# Editing a nanobody against synaptosomal-associated protein

The target, vertebrate synaptosomal-associated protein: MDDMTAEEIQLKANQVADESLESTRRMLNLALESQDAGIKTITMLDEQGEQLDRIEEGMDQINKDMREAEKNLTELNKCCGLCVCPGKRSKDFETGENYKKAWGSKDNDSDVVSKQPGQTNGQLSGAGQSGPYIKRITNDDREDEMDENLVQVGSILGNLKNMAIDMGNELESHNQQIGRINEKAETNKTRIDEANTKAKKLIE

The starting nanobody binder, numbered sequentially along its chain: DVQLQASGGGSVQAGGSLRLSCVASQNLSSSYILGWYRQVPGSQRERVALIYYDLTRYAGSVEGRFTISRDNAKNSIYLQMNNLKPEDSAVYYCRAKFGKYYWGQGTQVTVSS

The predicted pose of the binder on its target:
């Protein structure tokens, strides 16, 4: 068996310390890059949520405009002497199950917001790791940096976990809103088609 | 029914500082993302600063000059604006999500040459 001298042992220990320090630096850089990507993703989801709100408001405005158009077409039919029951068509849209599904539950759509993960008054839950990670061999600045790097990595991993949970909740909210928008769009399309048909009859 | 009350705007000369405040009527810990936006007439609102817990992001034009912060005990969001430039003149809005997105009424910031 090869015996190592005290100097050979010390050289090997310094080599391992240098390699370990570089490994912790690479881990920290990867964790920081992942955190930055997570924040960019949350920012994008936030912007998409506002865009979805604007689209849904547009659908509500179209529905309101179509109610007025249907009223105006009904008044024109009366002036032309047509014997039509104009209230039935208007009420058929707003009494239908599709309309009630799309707009009738609007006051309750906030019920789908689930618990927000990491609900600790503005602190990320990843800050729970503490204490030294590195067994001290040389007790120098390399070991201090390795310990600091690993503490930061642990904190960042906790932040990434909370981000993933928050992203999941935001995506679920967006999916449900997209469902409502689709139903409102279908109702609006039908109302527009019926109004166009009625308007064509008045011209012909 | 959530209200955001923005304040702290005003007129200041270039190089000056202002601190904007926004007070929420609900517990801020219920919101994922809090932010400050600004709008010049005729343009779309642009994000100036965002805070997700203690993690912050800034628009490139204000990085190093503006600082966003939150105080959950006071239900408040702050924007410290230092070294102000004439191009920073805008109406500033705070924004938060509490199930839906809510906006403050805005506070005017005017920076003169």
């Amino acid at each position: 068996m090869d015996d190592m001298t005290a100097e050979e042992i010390q050289l090997k220990a310094n080599q391992v310390a240098d390699e370990s320090l570089e490994s912790t630096r690479r881990m920290l850089n990867l964790a920081l890059e992942s955190q930055d990507a997570g924040i960019k993703t949350i920012t994008m989801l936030d912007e998409q949520g506002e865009q979805l709100d604007r689209i849904e408001e547009g659908m509500d405005q179209i529905n309101k405009d179509m109610r007025e158009a249907e009223k105006n077409l009904t008044e024109l039919n009366k002036c032309c002497g047509l014997c039509v029951c104009p209230g039935k068509r208007s009420k058929d849209f707003e009494t239908g199950e599709n309309y009630k599904k799309a707009w009738g539950s609007k006051d309750n759509d906030s019920d789908v917001v689930s618990k927000q993960p990491g609900q600790t008054n503005g602190q990320l839950s990843g800050a729970g790791q503490s204490g030294p990670y590195i067994k001290r061999i040389t007790n120098d600045d390399r070991e201090d940096e390795m310990d600091e790097n690993l503490v930061q990595v642990g904190s960042i991993l906790g932040n990434l976990k909370n981000m993933a949970i928050d992203m999941g909740n935001e995506l679920e909210s967006h999916n449900q809103q997209i469902g409502r928008i689709n139903e409102k769009a279908e109702t609006n399309k039908t109302r527009i088609d019926e109004a166009n048909t009625k308007a064509k009859k008045l011209i012909e | 029914d959530v209200q955001l009350q923005a304040s702290g705007g005003g007129s200041v000369q270039a190089g000056g500082s202002l601190r904007l405040s926004c007070v929420a009527s609900q517990n801020l810990s219920s919101s994922y993302i809090l932010g400050w936006y600004r709008q010049v007439p005729g343009s779309q609102r642009e994000r100036v600063a965002l805070i997700y817990y203690d993690l912050t992001r800034y628009a490139g034009s204000v990085e190093g000059r503006f600082t966003i912060s939150r105080d959950n005990a006071k239900n408040s969001i702050y924007l410290q604006m230092n070294n102000l430039k004439p191009e920073d003149s805008a109406v500033y809005y705070c924004r938060a999500k509490f199930g839906k997105y809510y906006w403050g009424q805005g506070t005017q910031v005017t920076v003169s040459s």

All structures and binding effects described here were computed, and none was tested experimentally.

## CDR2 and the neighboring loops

The first mutant combined p.Tyr53Arg and p.Arg95Trp. Binder Tyr53, in CDR2, had lain against target loop residues Gly122 to Leu124 and hydrogen-bonded to the Pro117 backbone. Arg95, in CDR3, had formed salt bridges with target Asp46 and Glu50. The pair came out far behind the starting design in the prediction. No reliable pose emerged to show which edit mattered.

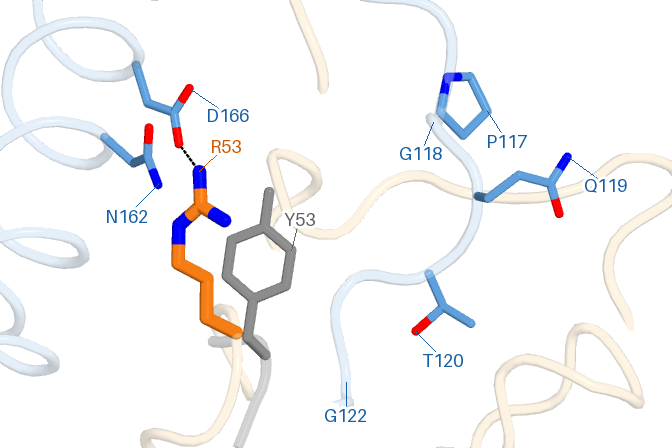
Edit p.Tyr53Arg near target Pro117 and Gly122, with the old side chain gray, the new one orange and target residues blue. Here and below, any dashes link polar atoms that lie close in one sampled model; the description keeps to bonds found in a majority of the models.

Next came p.Tyr52Glu with p.Arg95Lys. Binder Tyr52 had nestled among target Ile39, Ile42, Leu124 and Met163 while hydrogen-bonding to Asp166. This mutant was predicted to impair binding severely. Its placement was uncertain, but glutamate would plausibly fit poorly in a hydrophobic patch bordered by an acid.

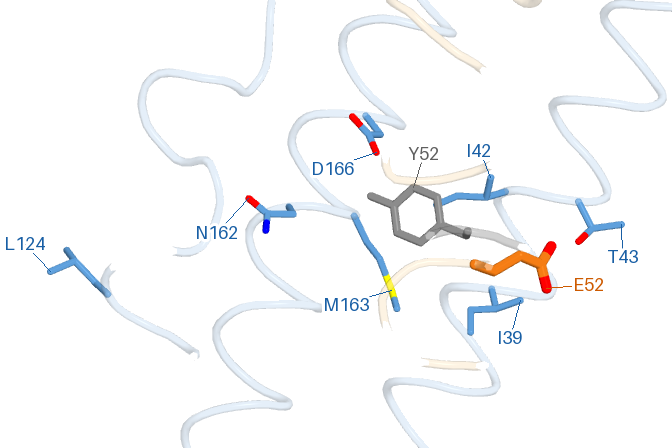
Edit p.Tyr52Glu beside target Ile39, Ile42, Met163 and Asp166.

Another mutant joined p.Ser30Thr, p.Tyr52Leu, p.Tyr53Ile and p.Leu55Glu. Besides the two tyrosines, it replaced Ser30, which grazed target Gln116, and Leu55, which rested on target Gln35, Ile39 and Leu124. It fell far behind in the prediction, without a dependable pose. Losing both rings while adding charge may have disrupted hydrophobic packing.

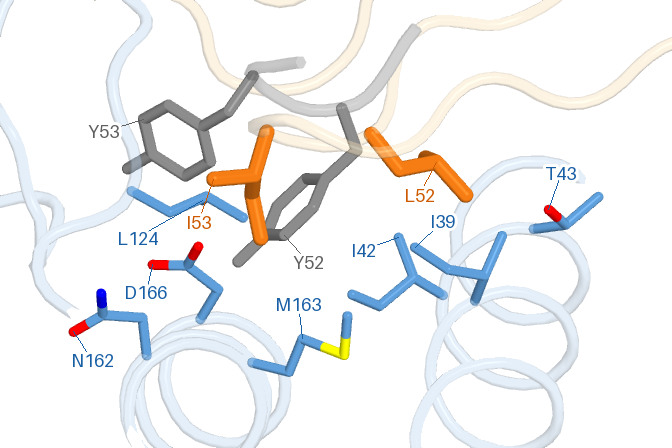
Edits p.Tyr53Ile and p.Tyr52Leu, laid onto the earlier pose, near target Ile42, Leu124 and Met163.

The edits p.Tyr32His, p.Asp54Ser, p.Thr56Ala and p.Arg57Asp came together. Binder Tyr32, in CDR1, had touched target Pro117 and Asp166, and Arg57 had paired with target Asp36; Asp54 and Thr56 made little or no contact. The set was predicted to impair binding. Asp57 hydrogen-bonded to target Thr43, but His32 found no lasting partner, a possible source of the loss.

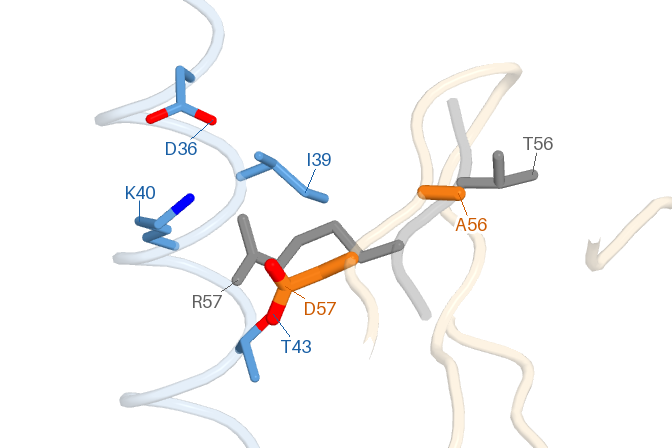
Edits p.Arg57Asp and p.Thr56Ala near target Asp36, Lys40 and Thr43.

Within CDR2, p.Leu50Gly, p.Tyr53Gly, p.Asp54Thr and p.Leu55Ile changed the leucine lying on target Thr43 and the residues facing target Ile39 and Gly122 to Leu124. The prediction put this mutant far behind. It had no trustworthy pose, though two glycines could have removed packing surface and loosened the loop.

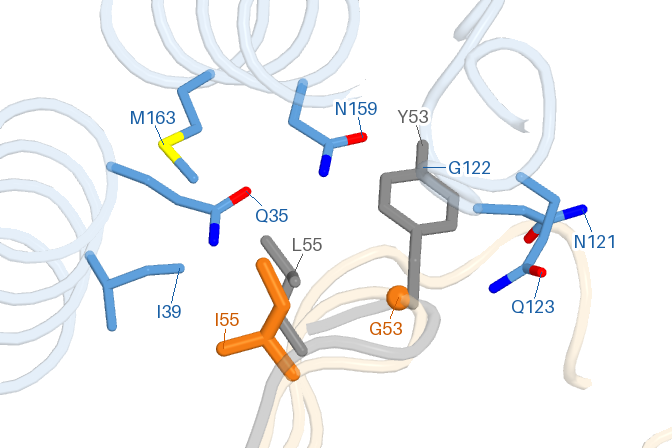
Edits p.Tyr53Gly and p.Leu55Ile near target Gln35, Ile39 and Gly122.

## CDR1, CDR3 and the acidic helices

The next mutant paired p.Tyr53Asn with p.Tyr101Asp. Binder Tyr101, in CDR3, had covered target Gly49, Glu50 and Asp53 and hydrogen-bonded to the Asp46 backbone. The pair came out behind in the prediction. In a shifted pose, Asn53 bonded to target Asn159, while Asp101 sat near target Asp53, where like charges probably repelled.

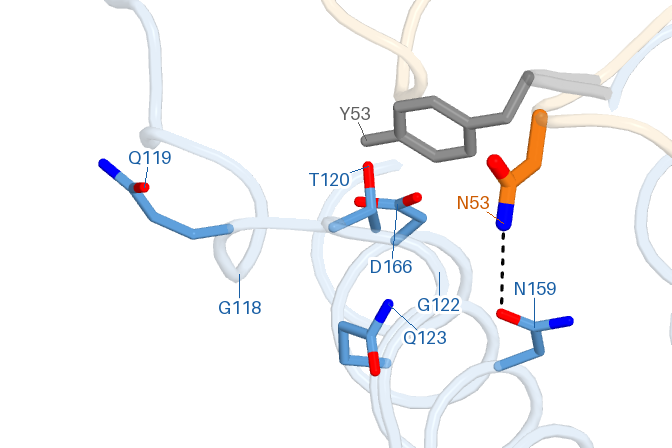
Edit p.Tyr53Asn near target Gly122, Gln123 and Asn159.

With p.Ser31Leu, p.Tyr32Arg, p.Tyr53Pro and p.Leu55Phe, an unengaged serine changed alongside residues touching target Pro117, Leu124 and Asp166. These edits were predicted to impair binding. Arg32 gained a salt bridge to target Asp166, but the binder moved and Pro53 only brushed target Gln123. Lost packing may have outweighed the new bridge.

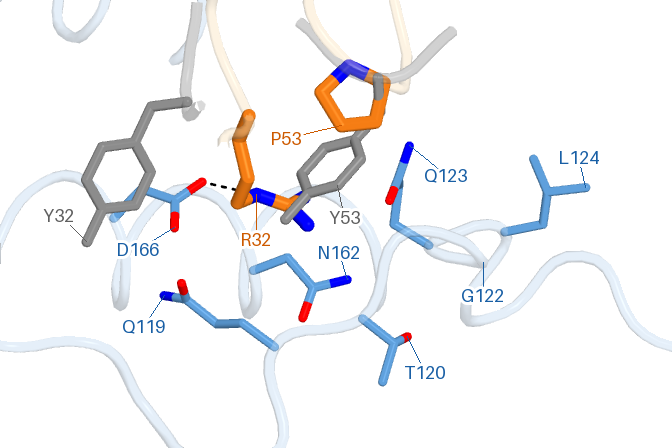
Edits p.Tyr32Arg and p.Tyr53Pro beside target Gln123, Asn162 and Asp166.

In CDR1, p.Ser30Leu and p.Tyr32Ile replaced the serine near target Gln116 and the ring on target Pro117 and Asp166. Predicted binding was essentially unchanged, and the starting design remained the current lead. Leu30 made a backbone hydrogen bond with target Ser114, and Ile32 kept both of tyrosine's contacts, suggesting the ring was dispensable.

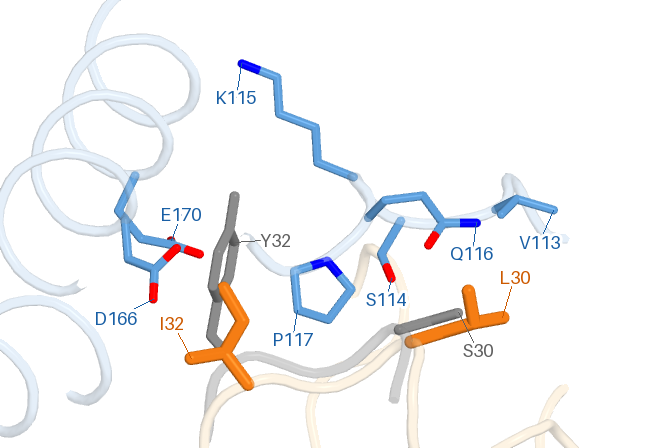
Edits p.Tyr32Ile and p.Ser30Leu near target Ser114, Pro117 and Asp166.

Then came p.Asn27Trp, p.Tyr53Phe, p.Arg95Lys and p.Lys97Gln. Binder Asn27 had no regular partner, whereas Lys97 had formed a salt bridge with target Glu170. The mutant landed far behind in the prediction and could not be placed reliably. Removing that bridge may have contributed.

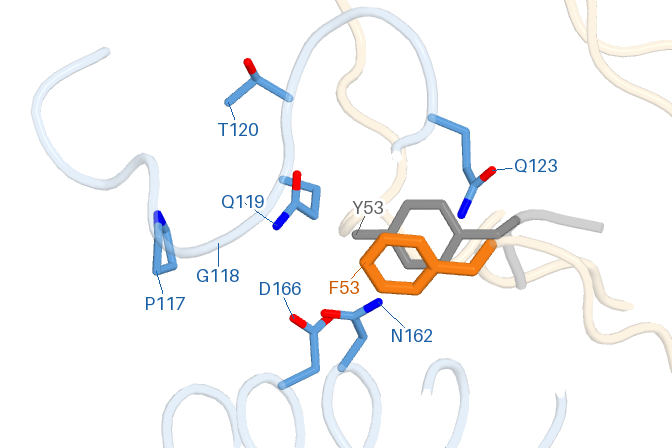
Edit p.Tyr53Phe near target Pro117, Gln123 and Asp166.

The combination of p.Ser29Met and p.Tyr101Asp altered a serine skimming target Gln119 and Asn121, and the tyrosine over target Glu50. It was predicted to impair binding. The pose shifted and Met29 reached target Pro117, but Asp101 again approached target Asp53, strengthening the case for repulsion.

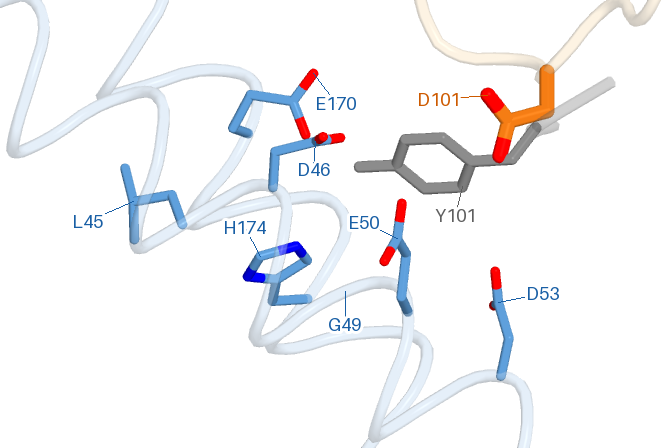
Edit p.Tyr101Asp facing target Asp46, Glu50 and Asp53.

Tried by themselves, p.Tyr53Phe and p.Arg95Lys changed the residues bonded to target Pro117, Asp46 and Glu50. They came out behind in the prediction. Phe53 kept its loop packing but lost the hydrogen bond, and Lys95 bridged only to target Asp46. Even conservative edits apparently sacrificed useful polar contacts.

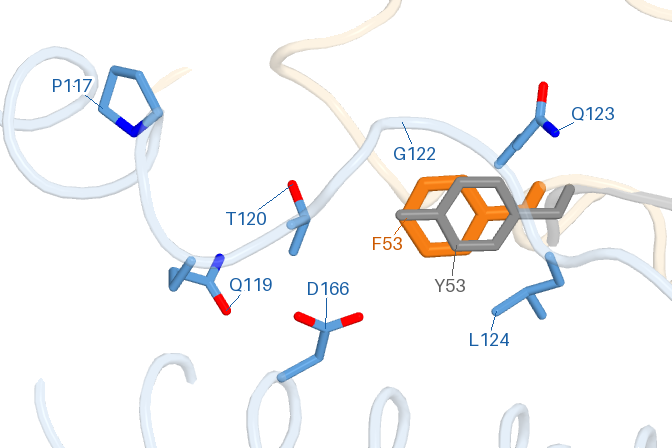
Edit p.Tyr53Phe against target Pro117, Gly122, Gln123 and Leu124.

## Around target Ile39, Lys40 and Ile42

The edits p.Thr56Ala and p.Arg57Asp returned as a pair. Binder Thr56 had made no stable contact; Arg57 had bridged to target Asp36 while lying against Ile39 and Lys40. The mutant came out ahead in the prediction and became the current lead, carrying both edits forward. Ala56 grazed target Ile39, and Asp57 formed a salt bridge with target Lys40, perhaps offsetting its closeness to Asp36. The earlier setback with this pair therefore probably involved p.Tyr32His or p.Asp54Ser.

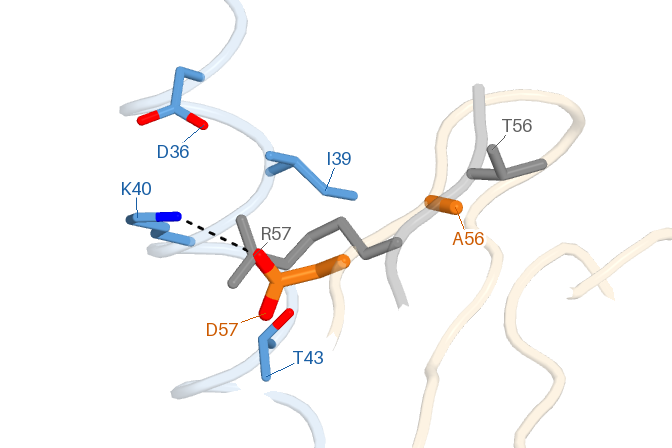
Edits p.Arg57Asp and p.Thr56Ala beside target Asp36, Ile39 and Lys40.

On this background, p.Tyr32Arg and p.Tyr52Gly replaced one ring that now touched target Asp166 and Glu170 and another that filled the hydrophobic patch. They were predicted to impair binding. Arg32 retained only target Asp166, and Gly52 scarcely reached target Ile39. The pose shifted, bringing binder Tyr53 onto the patch, apparently an incomplete substitute.

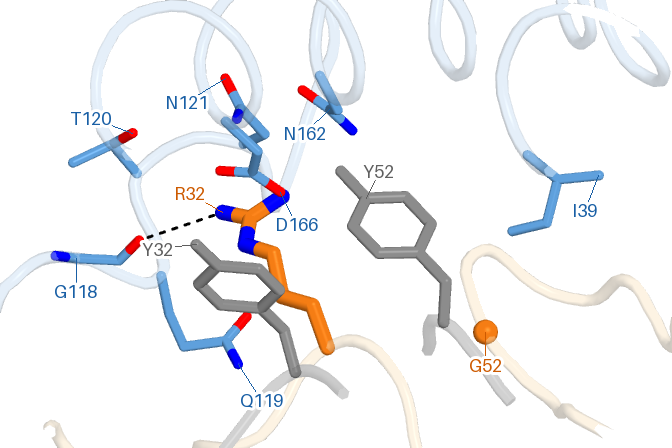
Edits p.Tyr32Arg and p.Tyr52Gly near target Ile39, Asn162 and Asp166.

Next, p.Ile33Tyr and p.Asp57Asn changed a CDR1 residue resting on target Ile42 and Asp46, and the partner of target Lys40. The prediction placed them behind the current lead. Tyr33 touched target Ile42 and Glu170, Asn57 hydrogen-bonded to target Thr43, and binder Tyr101 lost contacts with target Asp46. Either added bulk or lost charge could have been responsible.

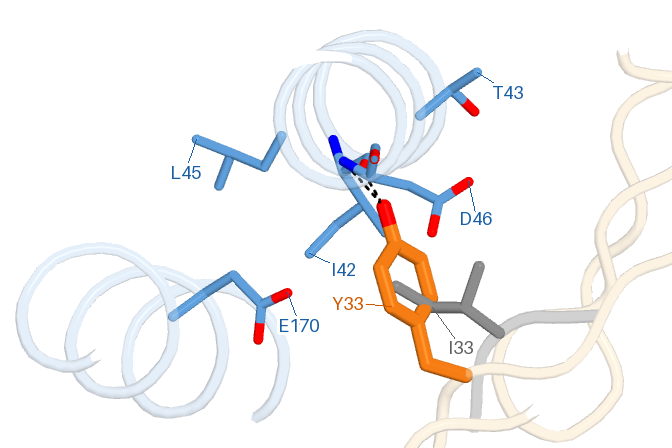
Edit p.Ile33Tyr among target Ile42, Asp46 and Glu170.

## CDR2 and CDR3 across the helices

Another mutant combined p.Tyr52His, p.Tyr53Leu, p.Arg95Glu and p.Tyr101Arg. In the current lead, Tyr52 occupied the hydrophobic patch, Tyr53 touched target Gln119 and Leu124, and Arg95 and Tyr101 both engaged target Asp46 and Glu50. The set was predicted to improve binding, and all four edits were kept.

In the shifted pose, His52 preserved the hydrogen bond to target Asp166, and Leu53 settled on target Asn162 and Met163. Arg101 formed salt bridges with target Asp46 and Asp53, which may have compensated for Glu95 sitting near target Asp46. No edit could be credited individually.

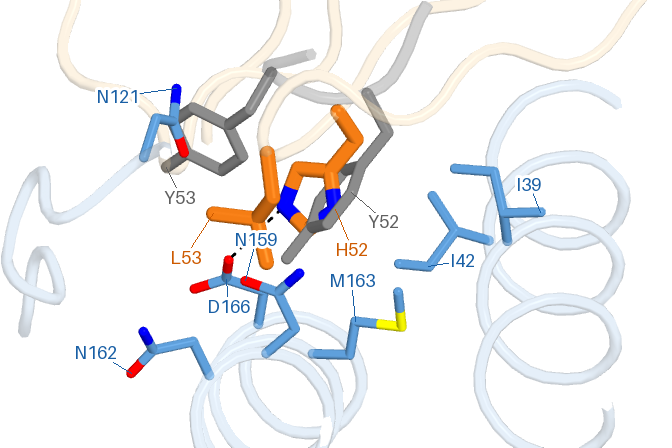
Edits p.Tyr52His and p.Tyr53Leu against target Ile42, Asn162, Met163 and Asp166.

The edits p.Asp54Arg and p.Asp57Glu followed. Binder Asp54 lacked a steady partner, while Asp57 now hydrogen-bonded to target Thr43. The mutant finished about level in the prediction and was not kept. Arg54 reached target Leu124, and Glu57 lay on target Thr43 near the like charge of Asp36, so small effects may have canceled.

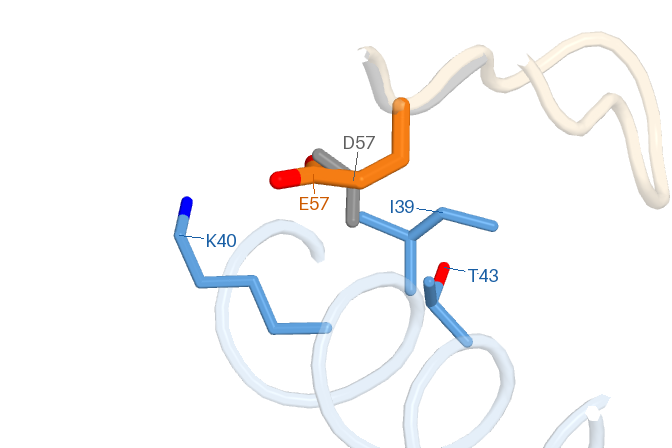
Edit p.Asp57Glu beside target Ile39, Lys40 and Thr43.

A further mutant carried p.Leu53Arg, p.Asp57Arg, p.Glu95Arg and p.Phe98Leu. The first three positions had faced target Met163, Thr43 and Asp46, respectively, and Phe98 had covered target Lys115 to Pro117. It came out behind in the prediction. The pose moved, with Arg53 and Arg95 both forming salt bridges, but Arg57 sat near positive target Lys40 and Leu98 lost the loop. Repulsion and lost packing probably outweighed the bridges.

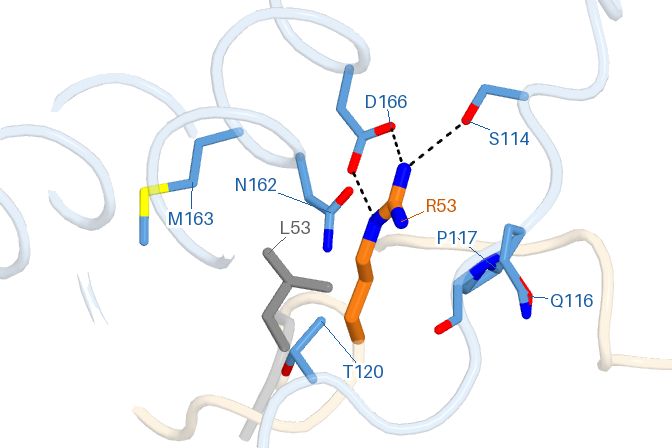
Edit p.Leu53Arg near target Asn162, Met163 and Asp166.

## What this target wants from a binder

The best design carried p.Tyr52His, p.Tyr53Leu, p.Thr56Ala, p.Arg57Asp, p.Arg95Glu and p.Tyr101Arg. It came out far ahead of the start in the prediction, with moderate confidence in its modeled interface.

Its sequence: DVQLQASGGGSVQAGGSLRLSCVASQNLSSSYILGWYRQVPGSQRERVALIHLDLADYAGSVEGRFTISRDNAKNSIYLQMNNLKPEDSAVYYCEAKFGKRYWGQGTQVTVSS

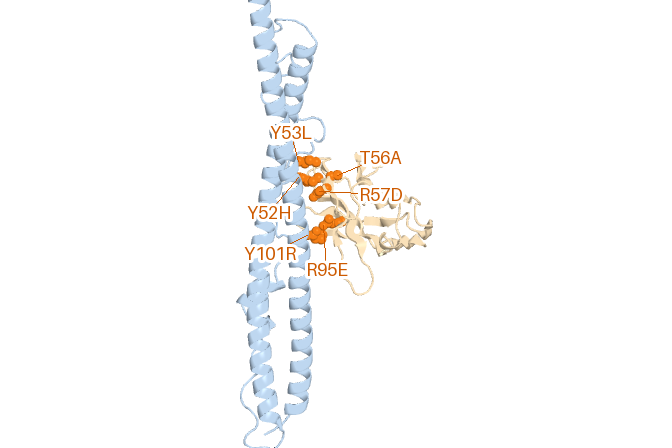
The final complex, with the target pale blue, the binder pale orange and side chains differing from the start as orange spheres.

The predictions favored CDR2 packing across target Ile39, Ile42 and Met163. On the binder, that meant a ring at 52 able to hydrogen-bond to target Asp166, with leucines at 50, 53 and 55 and Ile33 alongside. Ala56 and Asp57 were favored as a pair.

Around the target's acids, charge placement seemed to matter more than simply adding arginines. The favored binder combined Arg101, facing target Asp46 and Asp53, with Glu95. It retained Lys97 against target Glu170, framework Arg47 against target Glu47, and Phe98 on the target loop.

The predictions disfavored mutants with glycines at CDR2 packing positions, acids at binder positions 52, 55 or 101, or tyrosine at 33. Because every mutant carried several edits, these preferences were best supported as combinations.